The target is a helix-turn-helix domain-containing protein from Lactococcus lactis.

Target sequence (residues cited without a prefix): MEYQPNDFLTTDEIAKYYGISKPTVYNRKNDMRLISRFQPAIKFGGRRIRFKELEEFFAYFGTPECRNELNRIKALNRSKK

Starting antibody Fv (heavy chain H: and light chain L:, each numbered sequentially): VH: QVQLQESGPGLVKPSETLSLTCTVSGFSVSSYTLSWIRQPPGKGLEWIGYIIHTGFTIFHSPLKSRVTISVDTSKNQFSLKLSSVTAADTAVYYCAKILRIKGHPGPFPIVFEYWGQGTLVTVSS VL: DIQMTQSPSSLSASVGDRVTITCRASENINNNLAWYQQKQGKAPKLLLYAADNLEDGVPSRFSGSGSGTDYTLTISSLQPEDFATYFCQHSRMVPPTFGQGTKLEIK

This is the structural model for those sequences.
């Protein structure tokens, strides 16, 4: 394991570590902000994410529960206008 | 050489807790995603859940209220507890290591690369 | 949940035969499919992942194909050690689910 649980990663480090694009990292970061368990791991004006919660979020992201939660939150945000 | 071995009681009474341990060699339990899968006699395979290196767990929804998976890094082991068992929980229980594939974020694909031998647990009075 | 349906449920074949087992997912799994071999009384063994990637140490007579919802495991020339039960499994999302199995027997 290259990173430790308490390490904070930049967008570039996340993209390199998982082999994904920077736009995908921004989209995952935005999804994390919507979920109360993961929002606190995003620090330094959104520039860094704690590795522990990043790994946990990717595990959660692959579940129907995560998809349903994100869909519900996004629908509520749209309806407030 | 990668090896996983299940251990625990082969007989559990109804309503009690099934408890199993997987002892691992050839890799560190703290470095990979680890899973429990079961197979009722003569039937298909059912995924129980997995635990990632941080201790975060995901379980099969019907079992979620009864299942605990945990890791003991000092012994290089991980465990399964299944509470309130019934005859329907009689199965061969396997521990497994999930394959790590570069360029795939999150737990995808969820592929069981190495399996333990399996241990039969019978739930009977 | 994604349901995996295998066909046939059982199959009799002779050594040297070409054998094909199919697997259908209830929705698109984007090639996120694994195949396992399970011999009587033993743990499953990974054969293929990502539909057509052969796991290290698996003989080249095993191959996979397919896309979308329909996938195939082929054994090009059956050997005595290939008589077993075969399972497909989608790896697309939680929960990963398995087909009910195909038992391959000696004719």
């Amino acid at each position: 394991m290259e990173y430790q649980p308490n390490d904070f990663l930049t967008t570039d480090e996340i993209a390199k570590y998982y082999g994904i694009s920077k736009p995908t990292v921004y989209n995952r970061k935005n999804d994390m902000r919507l979920i109360s368990r993961f929002q606190p791991a995003i620090k330094f004006g959104g520039r860094r994410i704690r590795f522990k919660e990043l790994e946990e979020f990717f595990a959660y992201f692959g579940t129907p529960e995560c998809r349903n939660e994100l869909n519900r939150i996004k629908a509520l945000n749209r309806s407030k206008k | 050489q990668v090896q996983l071995q299940e251990s625990g009681p082969g007989l559990v009474k109804p309503s009690e807790t099934l408890s199993l341990t997987c002892t691992v060699s050839g890799f560190s339990v703290s470095s990979y995603t680890l899973s429990w899968i079961r197979q009722p006699p003569g039937k298909g395979l059912e995924w129980i859940g997995y635990i990632i290196h941080t201790g975060f767990t995901i379980f099969h929804s019907p079992l979620k209220s009864r299942v605990t998976i945990s890791v003991d890094t000092s012994k290089n082991q991980f465990s399964l507890k299944l509470s309130s068992v019934t005859a329907a929980d009689t199965a061969v229980y396997y521990c497994a290591k999930i394959l790590r594939i570069k360029g795939h974020p999150g737990p995808f694909p969820i592929v069981f690369e190495y399996w333990g031998q399996g241990t039969l647990v019978t739930v009977s009075s | 949940d994604i349901q995996m349906t295998q066909s046939p449920s059982s199959l009799s074949a002779s050594v040297g035969d070409r054998v094909t087992i199919t697997c259908r997912a209830s929705e698109n799994i984007n090639n996120n499919l694994a195949w396992y071999q399970q011999k009587q009384g033993k743990a499953p063994k990974l054969l293929l992942y990502a539909a057509d990637n052969l796991e290290d140490g698996v003989p080249s007579r095993f191959s996979g194909s397919g896309s979308g919802t329909d996938y195939t495991l082929t054994i090009s020339s059956l050997q005595p050690e290939d008589f077993a039960t075969y399972f497909c499994q989608h790896s697309r999302m939680v929960p990963p689910t398995f087909g009910q199995g195909t038992k391959l027997e000696i004719k």

Nothing was measured in the laboratory: every structure and every effect described here was a computational prediction.

## Design 1: H:I52K and L:M93E

In CDR-H2, H:I52 rested against E55, E56 and A59 on a target helix, while L:M93 in CDR-L3 only grazed G62 and R67. Think of this pair of mutations as a large predicted downgrade to binding from the starting design, which remained the current lead. The variant could not be placed reliably on the target. Although each new charge had an opposite charge nearby, burying charged groups may have cost more than pairing them could repay. Their separate effects were unknown.

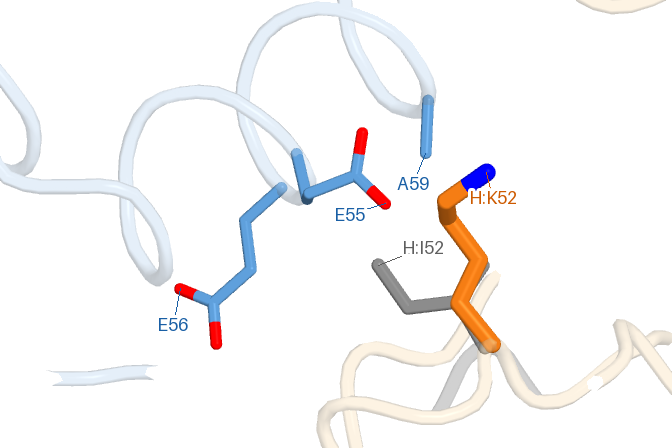
H:I52K near E55, E56 and A59, with the variant laid onto the earlier pose; the old side chain is gray, the new one orange and target residues blue. The close-ups each come from a single predicted structure, whose polar contacts are dashed; only those that persist from model to model count as bonds in the text.

## Design 2: H:T54M

H:T54, also in CDR-H2, lay against K52 and E56 and hydrogen-bonded to E56. The methionine was predicted to weaken affinity greatly and was discarded. It reached P5, F51, K52 and E55 but left E56, and H:I58 lost contact with Y60. The added hydrophobic contact apparently could not replace a short side chain with a well-placed hydroxyl.

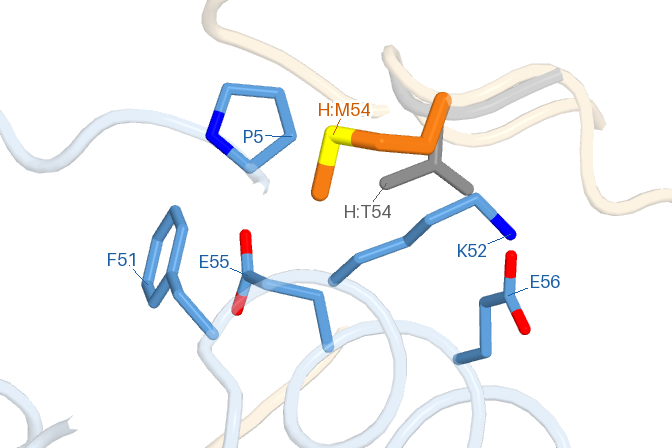
H:T54M with P5, F51, K52, E55 and E56.

## Design 3: H:T54I and H:F56L

These mutations replaced the threonine bonded to E56 and the neighboring CDR-H2 ring, which lay against R37, E56, A59 and Y60. In this variant, the modelled interaction was severely weakened, and neither mutation was kept. No dependable binding arrangement emerged. Isoleucine retains threonine's branching but lacks its hydroxyl, and leucine lacks phenylalanine's flat face, so either loss could have been responsible.

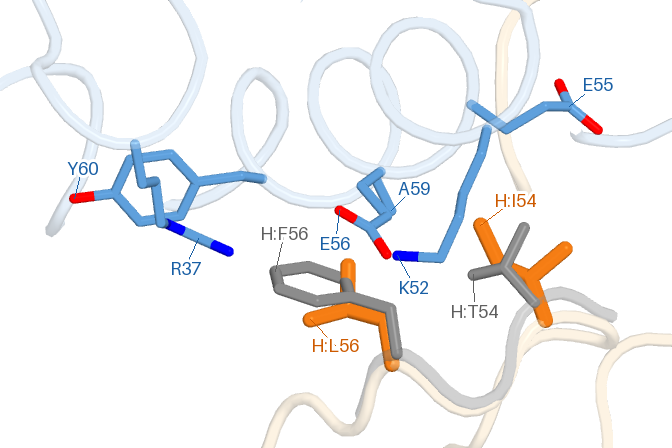
H:T54I and H:F56L with R37, K52, E55, E56, A59 and Y60.

## Design 4: H:F56L

Here only the ring contacting R37, E56, A59 and Y60 was replaced. H:F56L likely made the antibody a far looser binder than the current lead, and it was dropped. Leucine retained only E56, while H:I52 lost E55 and H:I58 lost Y60. Hydrophobicity alone seemed insufficient: the broad ring probably spanned this patch and helped seat its neighbors. This mutation could by itself have accounted for Design 3.

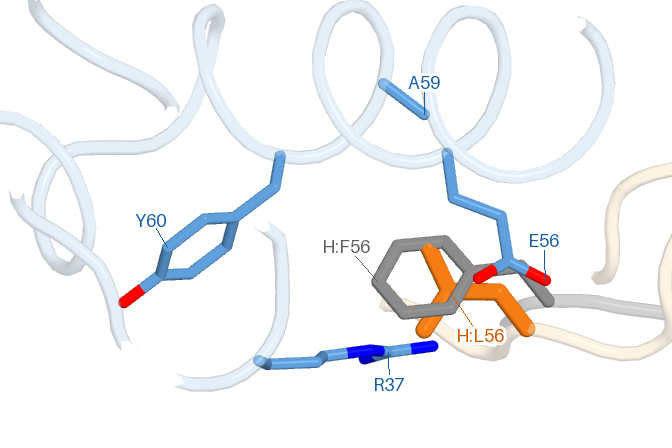
H:F56L with R37, E56, A59 and Y60.

## Design 5: H:H53F and H:F56S

H:H53 in CDR-H2 lay against E55 and hydrogen-bonded to it, and H:F56 covered the patch around Y60. Carrying both mutations, the antibody was predicted to bind far worse than the current lead, which stood. H:F53 contacted P5, F51 and E55 but could not form the hydrogen bond. H:S56 touched only E56, to which it hydrogen-bonded, and H:I52 lost E55. A new polar contact seemed a poor substitute for the ring, though the histidine's removal may also have contributed.

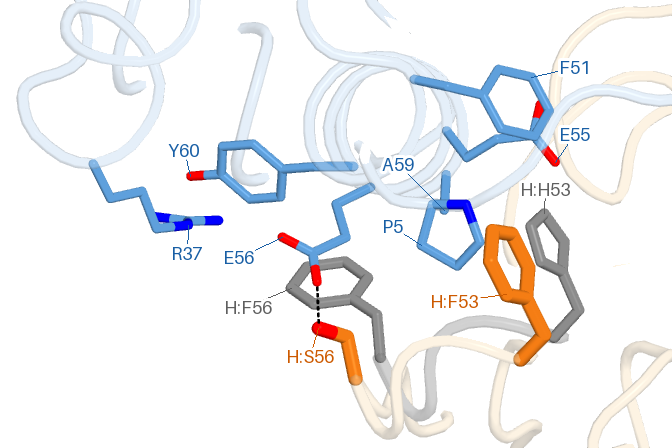
H:H53F and H:F56S with P5, R37, F51, E55, E56, A59 and Y60.

## Design 6: L:N30Y and L:M93L

L:N30 in CDR-L1 had no persistent target contact, and L:M93 brushed G62 and R67. Think of these mutations as a predicted upgrade to binding; the variant became the current lead. L:Y30 still made no stable contact, whereas L:L93 settled against G62. Glycine leaves the backbone exposed, and the less flexible leucine may have fitted it better, but neither mutation was tested alone.

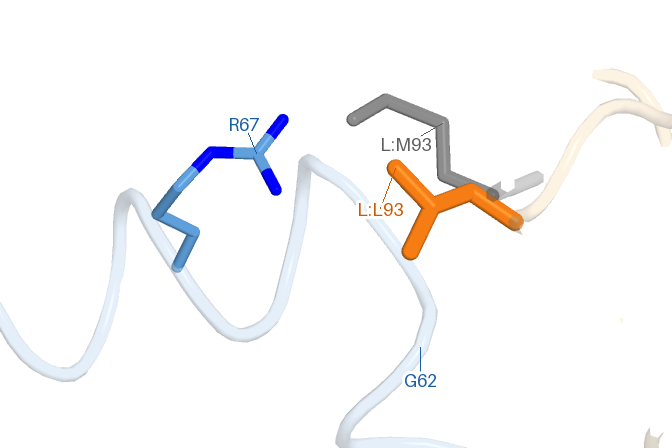
L:M93L with G62 and R67.

## Design 7: H:H53Q and H:F56E

H:H53 supplied a hydrogen bond to E55, and H:F56 sat among R37, E56, A59 and Y60. The pair was predicted to weaken affinity sharply and was set aside. No trustworthy model of the complex resulted. Glutamine could in principle have kept the hydrogen bond, but glutamate removed the ring and put a negative charge near E56. Given Design 4, position H:56 was the likelier cause.

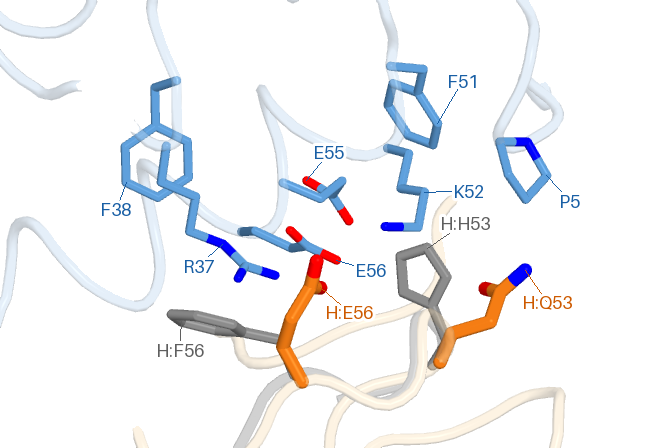
H:H53Q and H:F56E laid onto the earlier pose, with P5, R37, F38, F51, K52, E55 and E56.

## Design 8: H:P109A

H:P109 in CDR-H3 made no lasting contact with the target. In the H:P109A variant, the computed interaction was strengthened, making it the current lead. Alanine made no such contact either, but its surroundings changed. H:R100 switched its salt bridge from E2 to E55 and H:P107 came against F58, while H:I52 lost A59 and H:I58 lost Y60. Removing proline's backbone constraint plausibly let CDR-H3 settle more favorably against the target helix.

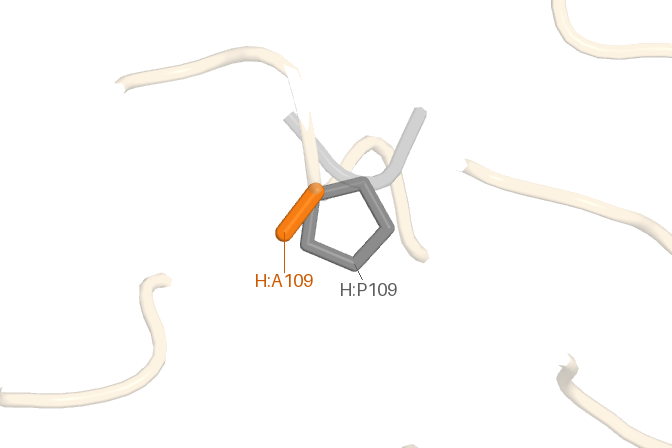
H:P109A, with no target residue close enough to be drawn.

## Design 9: L:S91V and L:L93Y

In CDR-L3, L:S91 did not engage the target steadily, and L:L93 now only skimmed G62. These mutations likely made the antibody neither tighter nor looser, so the current lead was retained. L:V91 stayed disengaged, and L:Y93 brushed G62 and R67. At this edge of the interface, a larger side chain apparently found little to grip.

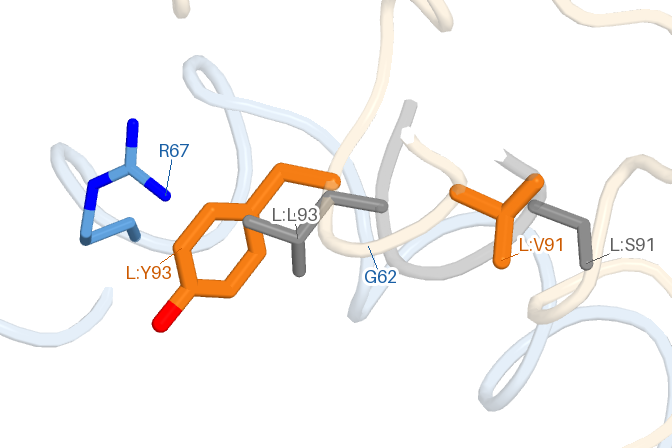
L:S91V and L:L93Y with G62 and R67.

## Design 10: H:I58V

H:I58 in CDR-H2 rested on A59 and T63. Carrying valine, the antibody was expected to bind much like the current lead, and the mutation was not adopted. The shorter side chain kept A59 but lost T63, suggesting that isoleucine's extra reach contributed little.

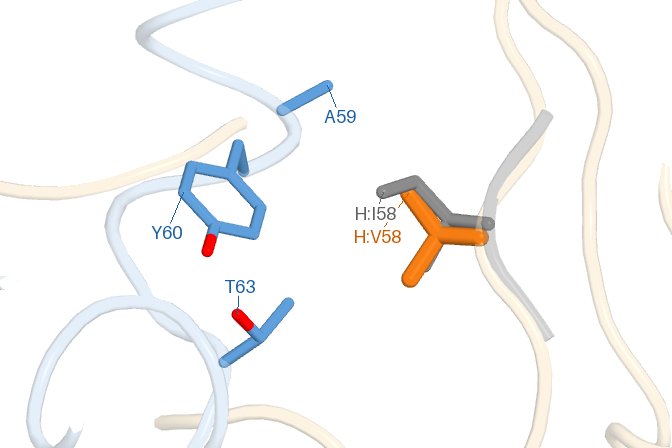
H:I58V with A59, Y60 and T63.

## Design 11: H:F108Y and L:L93F

H:F108 in CDR-H3 lightly touched F58 and A59, as L:L93 did G62. Think of the pair as neutral for predicted binding; the current lead was unchanged. Both new rings made the same faint contacts as the residues they replaced. The tyrosine hydroxyl apparently found no partner, and an aromatic residue at L:93 again brought no evident benefit.

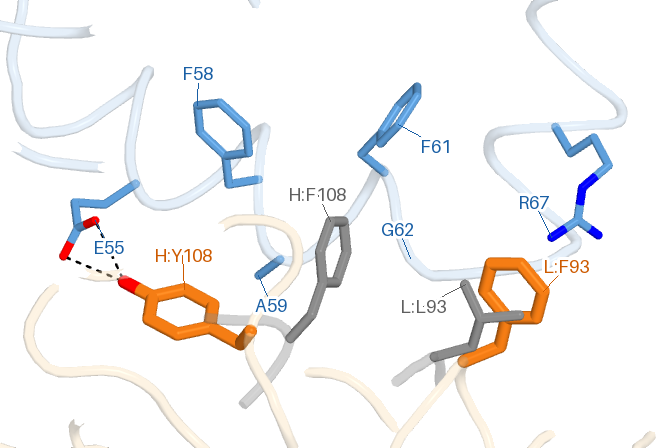
H:F108Y and L:L93F with E55, F58, A59, F61, G62 and R67.

## Design 12: H:H104S and H:G106N

Within CDR-H3, H:H104 grazed Y18 and H:G106 grazed F58. Together the mutations were predicted to improve affinity, and this variant became the current lead. H:S104 still only brushed Y18, and H:N106 had no stable contact, so direct interactions did not explain the gain. Elsewhere, H:R100 acquired a hydrogen bond to Y17 and H:I52 lost E55. One or both mutations may have reshaped the loop to position the arginine better.

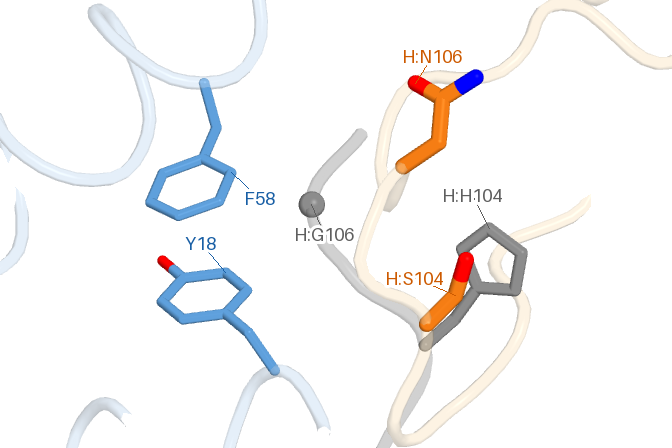
H:H104S and H:G106N with Y18 and F58.

## Design 13: H:P105W

H:P105 in CDR-H3 made only light contact with Y18, I20 and F58. In the tryptophan variant, the modelled interaction was weakened, so proline stayed. The large ring lay against a different patch, formed by T24, R28 and F61. Those contacts probably did not compensate for disturbing a loop shape that proline had supported.

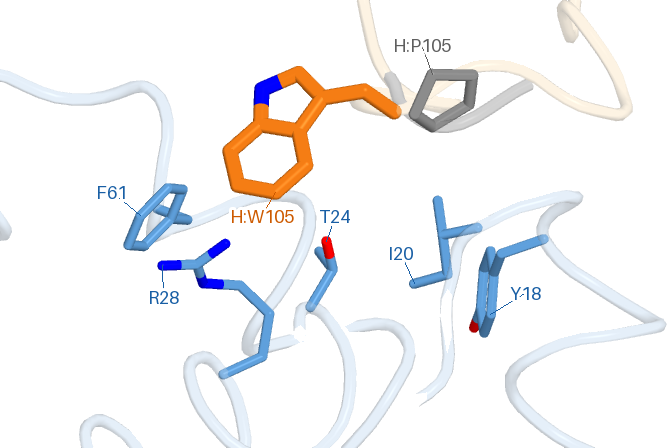
H:P105W with Y18, I20, T24, R28 and F61.

## Design 14: H:G103Y and H:F108G

H:G103 in CDR-H3 skimmed Y17, Y18 and G19, while H:F108 by now sat firmly against E55, F58 and A59. The pair likely made the antibody a looser binder than the current lead and was not kept. H:Y103 merely brushed K16, Y18 and G19, and H:G108 scarcely reached F58. New contacts of H:Y50 with A59, H:I52 with E55 and H:R100 with Y17 did not offset the change. Losing the ring at H:108 was a plausible cause, although H:103 may also have needed glycine's flexibility.

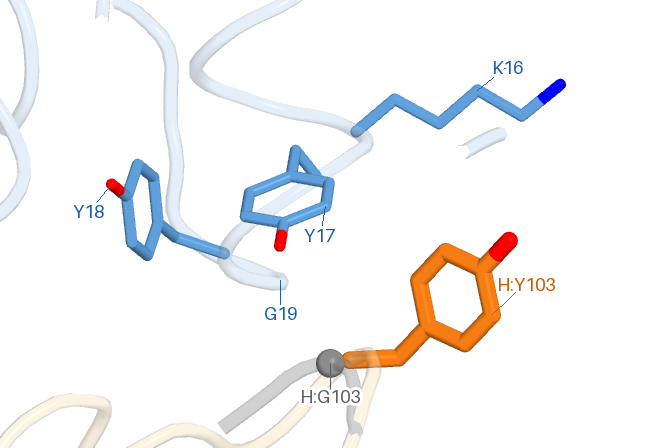
H:G103Y with K16, Y17, Y18 and G19.

## Design 15: H:R100N and H:P107F

In CDR-H3, H:R100 formed a salt bridge with E55 and a hydrogen bond to Y17, and H:P107 nestled against Y18 and F58. Carrying these mutations, the antibody was predicted to bind far worse than the current lead, and both were discarded. The short, uncharged H:N100 held no target contact, H:F107 only grazed I20, and H:F108 lost E55 and F58. The loop seemed to have lost both its polar anchor and its fit against the aromatic residues, though the damage could not be apportioned.

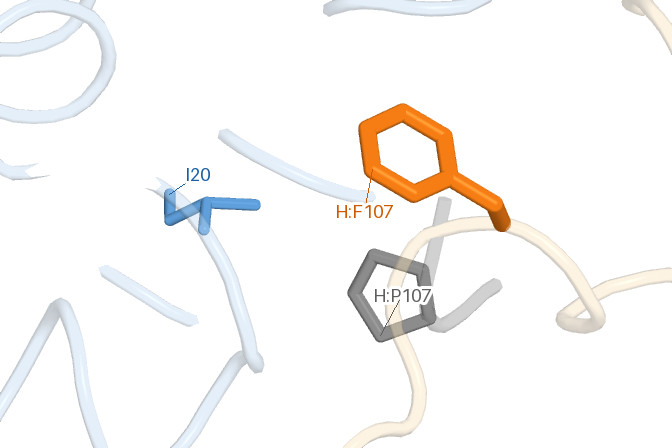
H:P107F with I20, the old binder laid onto the new pose.

## Design 16: H:I58Y and L:V94T

H:I58 contacted A59 and T63. L:V94 in CDR-L3 lay against G62 and T63, with a backbone-to-backbone hydrogen bond to G62. Think of these mutations as a predicted downgrade to binding; the current lead stood. H:Y58 left A59 for T63 and E65 and hydrogen-bonded to E65, while the framework residue H:S61 lost its own bond to that glutamate. L:T94 kept the backbone bond and T63 but no longer packed against G62. The tyrosine may simply have traded one hydrogen bond for another while one or both mutations loosened nonpolar packing.

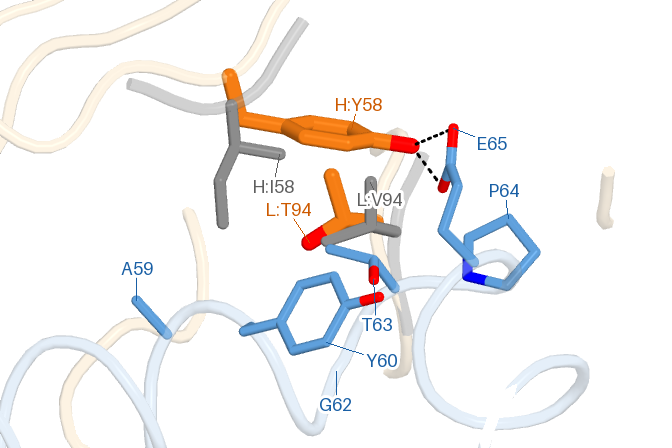
H:I58Y and L:V94T with A59, Y60, G62, T63, P64 and E65.

## The resulting antibody

The best design overall was Design 12, carrying L:N30Y, L:M93L, H:P109A, H:H104S and H:G106N. Its interface was modelled with confidence, and it was predicted to bind far better than the starting antibody.

Final sequence: VH: QVQLQESGPGLVKPSETLSLTCTVSGFSVSSYTLSWIRQPPGKGLEWIGYIIHTGFTIFHSPLKSRVTISVDTSKNQFSLKLSSVTAADTAVYYCAKILRIKGSPNPFAIVFEYWGQGTLVTVSS VL: DIQMTQSPSSLSASVGDRVTITCRASENIYNNLAWYQQKQGKAPKLLLYAADNLEDGVPSRFSGSGSGTDYTLTISSLQPEDFATYFCQHSRLVPPTFGQGTKLEIK

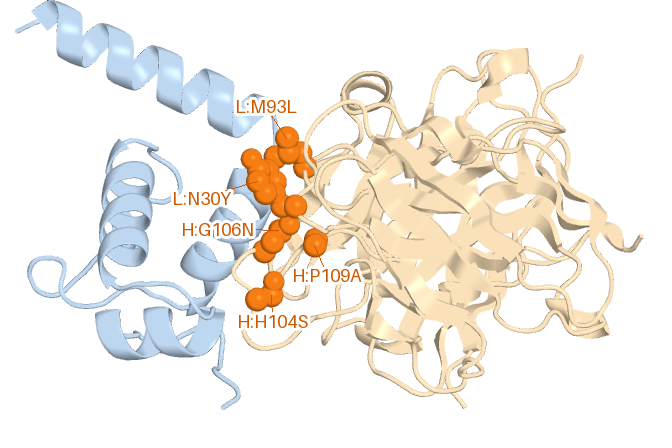
The whole final complex, with the target pale blue, the antibody pale orange and side chains that differ from the start as orange spheres.

## What the target wants from a binder

The predictions favored an interface centered on the helical stretch from E55 to G62. In CDR-H2, the clearest preferences were an aromatic ring at H:56, spanning R37, E56, A59 and Y60, and a small hydroxyl-bearing residue at H:54 for E56. A nonpolar H:52 and a hydrogen bond donor at H:53 for E55 also appeared favorable, though they were changed only in pairs. Either isoleucine or valine served at H:58, against A59.

In CDR-H3, the models favored arginine at H:100 to link E55 and Y17, proline at H:105 and H:107, and an aromatic residue at H:108 over F58 and A59. Of these, only H:105 was tested alone. L:V94 against G62 and T63, and H:S61 bonded to E65, completed the site, while L:93 tolerated leucine or an aromatic ring.

Predicted gains came from mutating residues with little or no target contact, in CDR-H3 apparently by repositioning their neighbors. The predictions argued against adding charge at H:52 or H:56, shrinking the rings at H:56 and H:108, and trading an established hydrogen bond or a compact loop residue for hydrophobic bulk.